The target is the cell wall synthesis protein Wag31 from Arthrobacter.

Target sequence: MRSSDISEVKFQPTRFREGYNVLEVDAFLDVAENALREWEAGRAGQLLSDDVIKQSFSATRFRDGYDQDQVDDFLNKVMFALRGYEKNTTKY

Starting minibinder sequence: SSAARRRIKKILEEIMEMLLNILEEIREAAEEEENEEEEEEFEEIIDILLSILFKIRRLIREVERRA

Modelled complex:
Amino acid sequence: MRSSDISEVKFQPTRFREGYNVLEVDAFLDVAENALREWEAGRAGQLLSDDVIKQSFSATRFRDGYDQDQVDDFLNKVMFALRGYEKNTTKY
Amino acid sequence: SSAARRRIKKILEEIMEMLLNILEEIREAAEEEENEEEEEEFEEIIDILLSILFKIRRLIREVERRA
């Protein structure tokens, strides 16, 4: 996975079922995209794999949100991409 | 029941916190380890722990969603 995958990702909106807060997800994805962009350029990114695990999002109902399963499936990919860079960095 | 779900959520959150602490300890051990074979064993444990932690994160959401 690359930083561009984050800029291109789309999640199904939710309205009359529980979803993740759109603003909170978008803000975290901006942080994750920037971190991956740093790693891709050969610099240390500021986000670690367990930071993805620790990130929570407010639930929404009766207003627009993102599908929680789609967000979590995507975040799992982000976490392991960050883990791959971490593994190489900690060696030296 | 709603009370049972709240108890289960709290237990899952406590497990996640414990596993995050263990993860930190293993990361430190991997960084300090000079033996390549032992260092790789720690790295494999880290990968397993991250997978478990992500699953627990999803379970907490599922318990919350049904409450």

All structures and binding outcomes here are computed predictions, not experimental measurements.

Is the binder mutant E31I/D47A predicted to outperform the starting design?

Result: No, it is predicted to underperform by a wide margin. In the starting design, D47 on the binder's second helix forms salt bridges with target R83 and K87, while E31 on the first helix only grazes target T90. The mutant cannot be placed reliably on the target. Losing the acid beside two basic residues is a plausible cause, though neither mutation is tested alone.

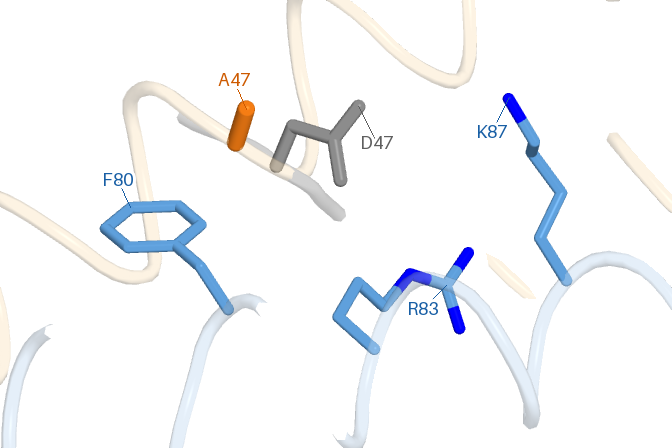
D47A near target F80, R83 and K87, with the old side chain in gray, the new one in orange and target residues in blue. Only one of the repeated predictions is pictured each time, with dashes for its possible hydrogen bonds; the discussion ignores those that don't recur across predictions.

Consider E43L with E62K. Does the pair raise, lower or preserve predicted binding?

Result: It lowers predicted binding sharply, so the starting design remains the running best. On the binder's second helix, E43 makes a salt bridge and a backbone hydrogen bond with target R83 and rests against target K87, while E62 lies near the like-charged target D69. Lysine might seem a better neighbor for that acid, but the mutant has no dependable modelled position, so contacts cannot explain the loss.

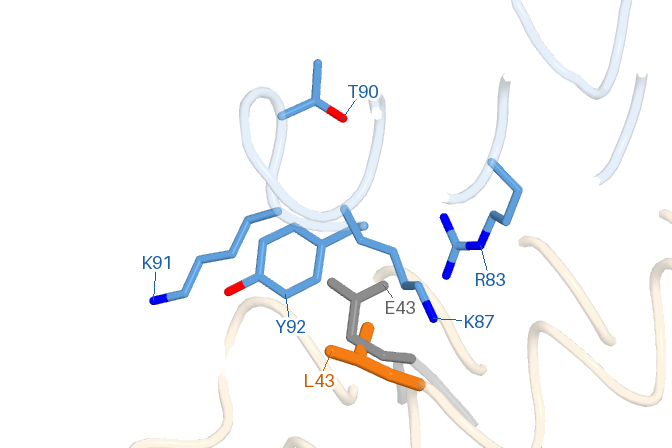
E43L beside target R83, K87 and Y92.

Which better describes E43A: a stronger predicted binder than the running best, or a weaker one?

Result: A stronger predicted binder, and the new running best. Alanine gives up the salt bridge to target R83 and the contact with K87, but keeps the backbone hydrogen bond and meets target Y92. Binder R27, A30 and I46 also gain contact with that tyrosine, although R27 loses its hydrogen bond to target S49. The small side chain seems to let the aromatic ring settle against both helices.

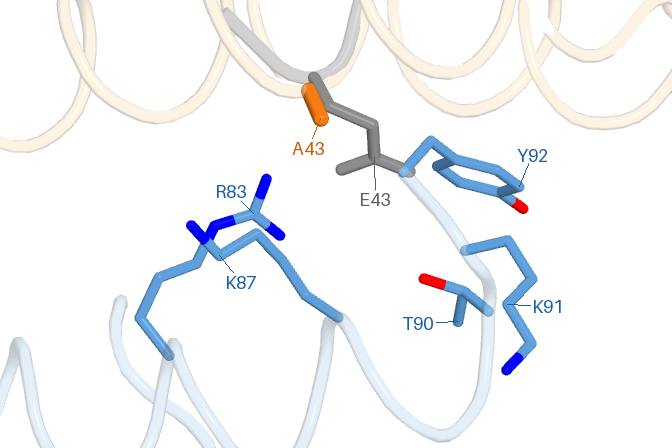
E43A beside target R83, K87 and Y92.

What do R27K and E39R together do to the modelled strength of the complex?

Result: They strengthen it in the prediction, and both are carried forward. On the binder's first helix, K27 keeps arginine's salt bridge to target D50 and its contact with target Y92. On the second, position 39 only brushes target K91 and Y92 with either side chain. Binder E24 now lies near target D50, hardly a favorable pairing, so the contacts leave the gain unexplained.

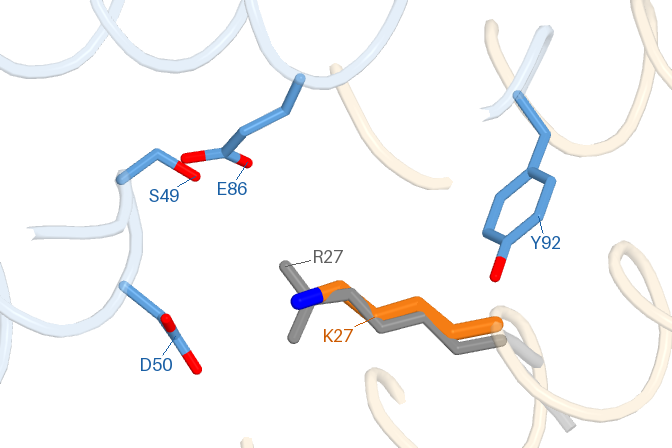
R27K with target S49, D50, E86 and Y92.

Does the E31D/I46N mutant enhance predicted binding?

Result: No, it greatly reduces predicted binding. In the running best, binder E31 lies against target Y92 and hydrogen-bonds to it, whereas the shorter aspartate hardly reaches it. On the binder's second helix, I46 touches target R83 and Y92, but the polar asparagine keeps only R83. Both mutations withdraw support from the tyrosine, which probably accounts for the loss.

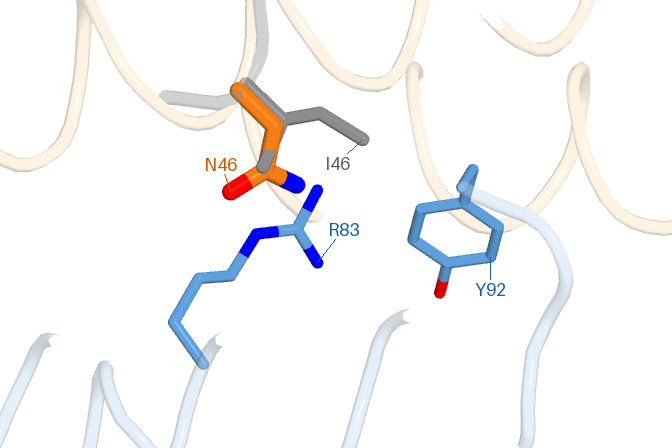
I46N with target R83 and Y92.

Is the A30S/R57H mutant expected to outperform the running best at binding?

Result: No, it is expected to underperform. R57, on the binder's second helix, forms a salt bridge with target D72, leans on target I53 and hydrogen-bonds to the target backbone at I53 and Q55. Histidine trades these for hydrogen bonds to target Y20 and D72. On the first helix, binder S30 retains contact with target Y92 and adds a hydrogen bond to the backbone of target K91. Among other shifts, binder F54 leaves target L75 and M79. The shorter, mostly neutral histidine may be a poor substitute, but its effect is not isolated.

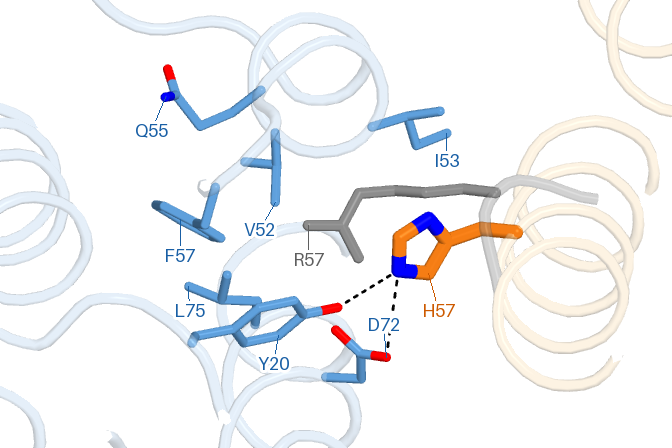
R57H among target Y20, I53, Q55 and D72.

Consider R58N with R65Y. Does the pair raise, lower or preserve predicted binding?

Result: It roughly preserves predicted binding, and the running best is unchanged. On the binder's second helix, N58 loses arginine's salt bridges to target D69 and D73 but still touches D72. In the binder's terminal loop, Y65 keeps contact with target E18 and adds A59 and Q68. Either those salt bridges contribute little or the new packing offsets their loss.

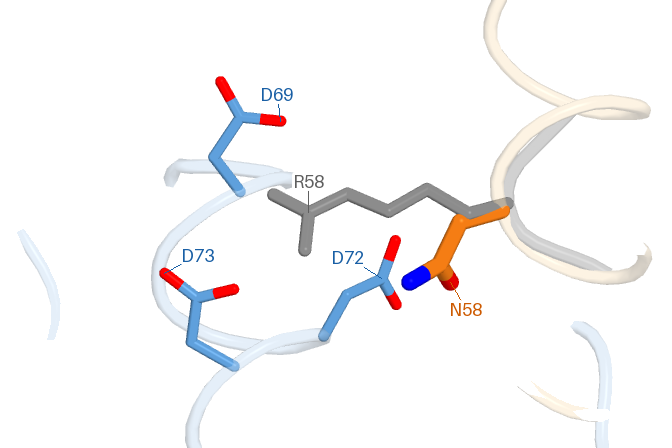
R58N facing target D69, D72 and D73.

Is M16R better described as a stronger or a weaker predicted binder than the running best?

Result: A weaker predicted binder. M16, on the binder's first helix, rests against target I53, while arginine only skims I53 and K54. Binder R57 also loses its packing and backbone hydrogen bond with target I53, although binder F54 gains contact there. A charged side chain appears ill suited to covering this hydrophobic spot.

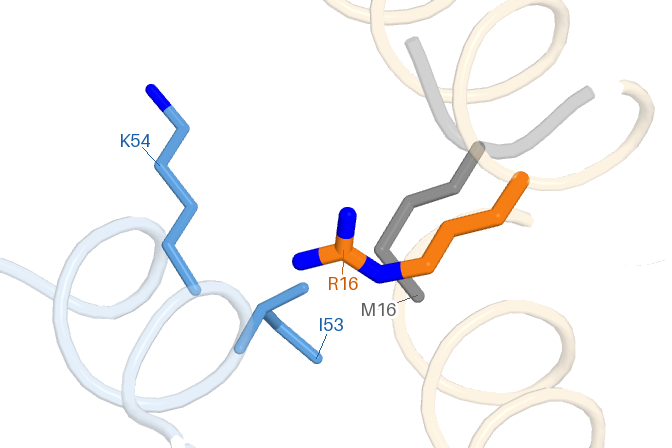
M16R near target I53 and K54.

What does A43E do to the computed strength of the complex?

Result: It weakens the modelled complex. Restoring glutamate recovers the salt bridge to target R83 and the contact with K87, but target Y92 parts from binder positions 27, 30, 31 and 43. This mirrors E43A and suggests that packing around the tyrosine is worth more than the charge pair.

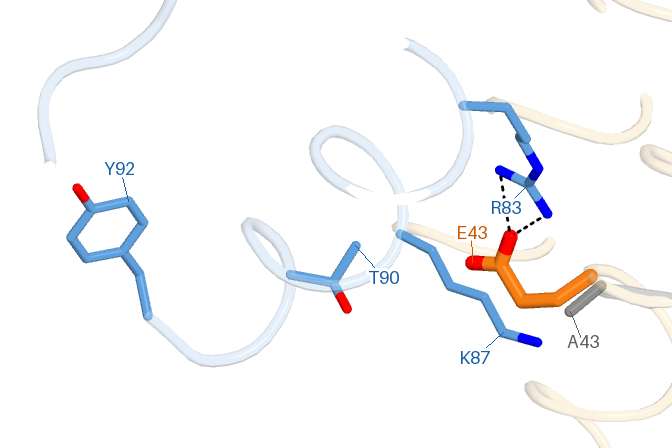
A43E beside target R83, K87 and Y92.

Does the L53W/F54N mutant enhance predicted binding?

Result: No, predicted binding falls steeply. On the second helix of the running best, L53 touches target I53, and F54 lies across target D72, L75, N76 and M79. No trustworthy arrangement emerges for the mutant complex. Tryptophan may crowd the site, and asparagine removes a broad nonpolar surface, so either could be responsible.

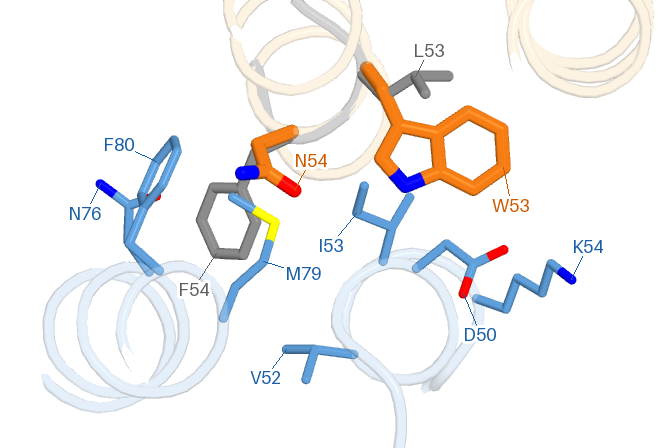
L53W and F54N, laid onto the earlier design's pose, near target I53, N76, M79 and F80.

Is the D47Y/F54L mutant predicted to outperform the running best?

Result: No, it is predicted to bind far more weakly. Binder Y47 lies against target F80 and R83, replacing the salt bridges to R83 and K87. Binder L54 keeps target N76 and M79 but exchanges D72 and L75 for I53 and F80. Binder R57 loses its salt bridge to target D72, and binder A43 its backbone hydrogen bond to target R83. New contacts, including a salt bridge from binder E40 to target K87, apparently cannot make up for these combined losses.

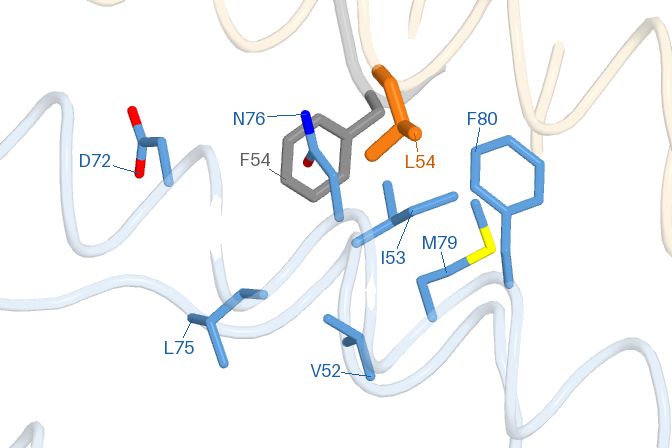
F54L among target I53, D72, L75, N76, M79 and F80.

Consider L20F with R65N. Does the pair raise, lower or preserve predicted binding?

Result: It raises predicted binding, and this mutant becomes the running best. On the binder's first helix, L20 touches only target K54, whereas the larger phenylalanine also covers target I53. In the loop, binder N65 stays against target E18 and adds a hydrogen bond to target Q68. Both the wider hydrophobic cover and the new polar contact could help, and their shares are unknown.

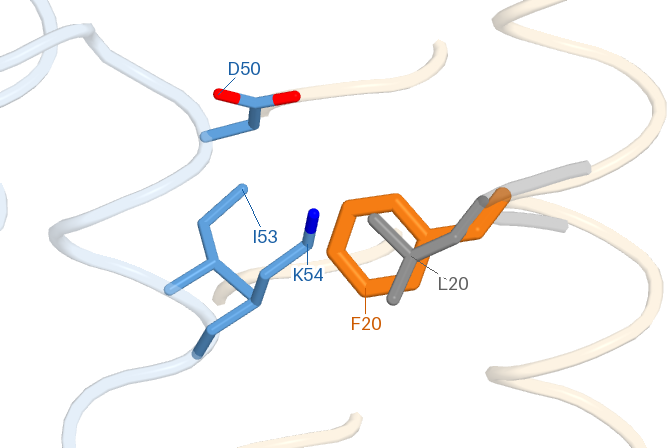
L20F near target D50, I53 and K54.

Which better describes A43N: a stronger predicted binder than the running best, or a weaker one?

Result: A weaker one, by prediction. Asparagine keeps the backbone hydrogen bond to target R83, adds another hydrogen bond to it and touches target K87. As with glutamate, however, binder positions 27, 30, 31 and 43 lose target Y92. Since a neutral side chain does this too, size seems a likelier cause than charge.

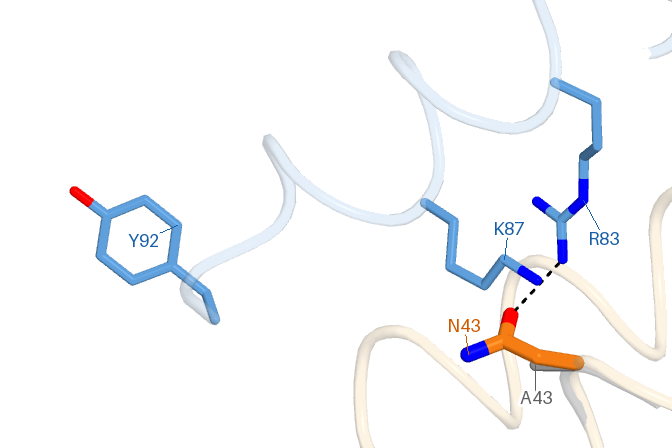
A43N beside target R83, K87 and Y92.

What do A30L and F54M do to the modelled strength of the complex?

Result: They are predicted to weaken it. Binder L30 touches target Y92, as alanine does. Binder M54 retains target N76 and M79 and gains I53 but loses D72 and L75, and binder R58 no longer rests against target D72. A flexible methionine may fill this site less well than a flat ring, though the bulkier leucine could also contribute.

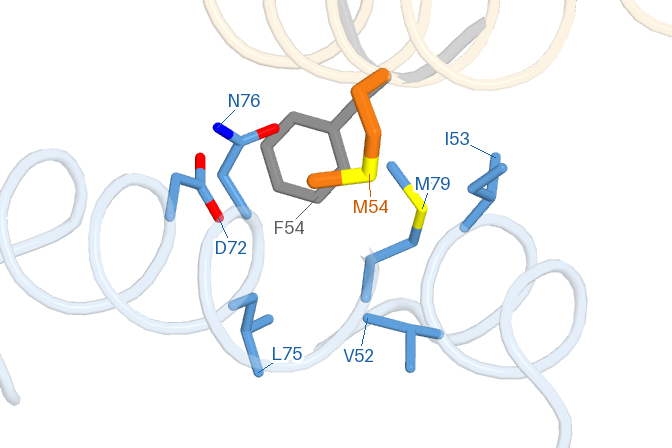
F54M among target I53, D72, L75, N76 and M79.

Does the A43N/R57Y mutant enhance predicted binding?

Result: No, it reduces predicted binding severely. Binder N43 again engages target R83 and K87 while the packing around target Y92 is lost. Binder Y57 lies against target I53 and K54, without arginine's backbone hydrogen bonds or its salt bridge to target D72. Binder R58 now pairs with that acid, and binder S51 meets target F80. The drop exceeds that of A43N alone, which points to an added cost from R57Y.

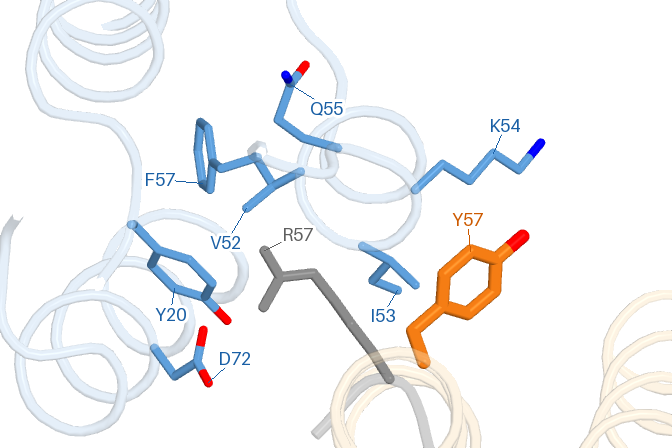
R57Y among target I53, K54, Q55 and D72.

Is R57Y alone expected to outperform the running best at binding?

Result: No, it is expected to fall far short. The tyrosine makes only glancing contact with target Y20, I53, Q55 and S56. Binder R61 also loses its hydrogen bond to the backbone of target Q68, and binder N65 leaves target E18. Arginine probably suits this site because its long, charged side chain can pair with target D72 while donating hydrogen bonds to the target backbone.

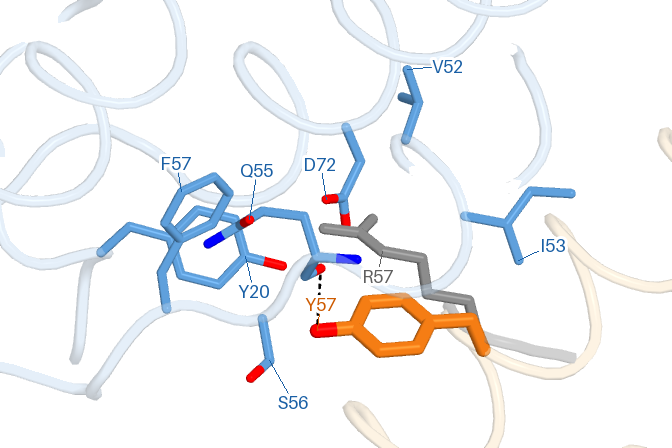
R57Y among target Y20, I53, Q55, S56 and D72.

Consider K9E. Does it raise, lower or preserve predicted binding?

Result: It leaves predicted binding about the same and is not carried forward. Position 9, on the binder's first helix, has no consistent contact with the target as either lysine or glutamate, which is presumably why reversing its charge matters so little.

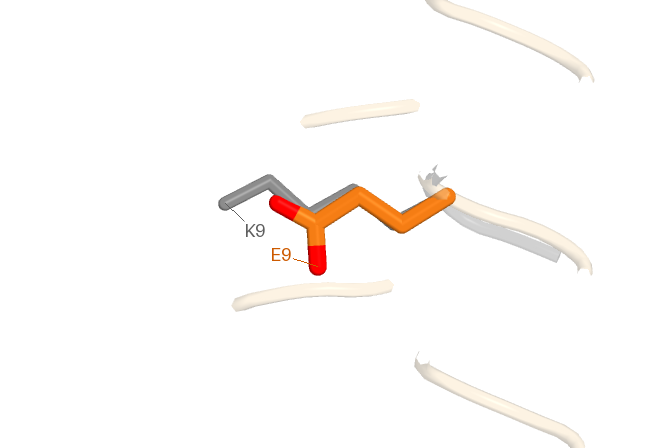
K9E, with no target residue close enough to be drawn.

The best design overall carries L20F, R27K, E39R, E43A and R65N. It is predicted to bind far better than the starting design, and its interface is modelled with confidence.

Final sequence: SSAARRRIKKILEEIMEMLFNILEEIKEAAEEEENEEEREEFAEIIDILLSILFKIRRLIREVENRA

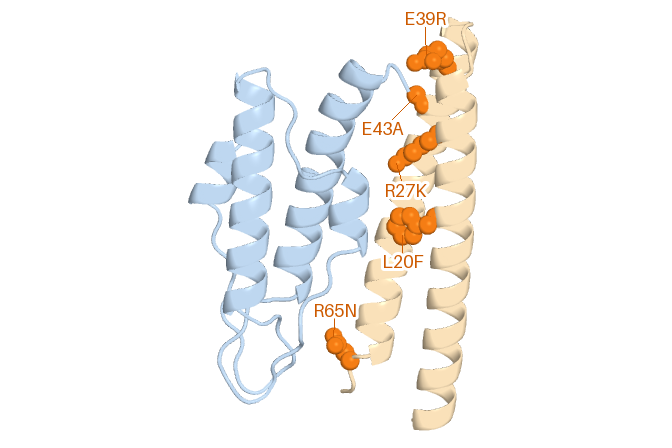
The final complex, with the target in pale blue, the binder in pale orange and the side chains that differ from the start as orange spheres.

Against Wag31, the predictions favor a nonpolar center flanked by complementary charges. Binder F20, L50 and L53 cover target I53, and the aromatic binder F54 spans target L75, N76 and M79. On one flank, arginine at binder position 57 joins target D72 to the nearby target backbone, with binder R58 and R61 facing the same acidic patch and binder N65 hydrogen-bonding to target Q68. On the other, binder D47 pairs with target R83 and K87, and binder K27 with target D50. A small alanine at binder position 43 appears to let target Y92 nestle against binder K27, A30, E31 and I46.

The predictions most directly disfavor larger polar side chains at binder position 43, tyrosine at 57 and arginine at 16. Replacing binder E31, I46, D47 or F54 also looks risky, although that evidence comes only from paired mutations. An extra salt bridge or hydrogen bond is not favored when it costs the packing around target Y92.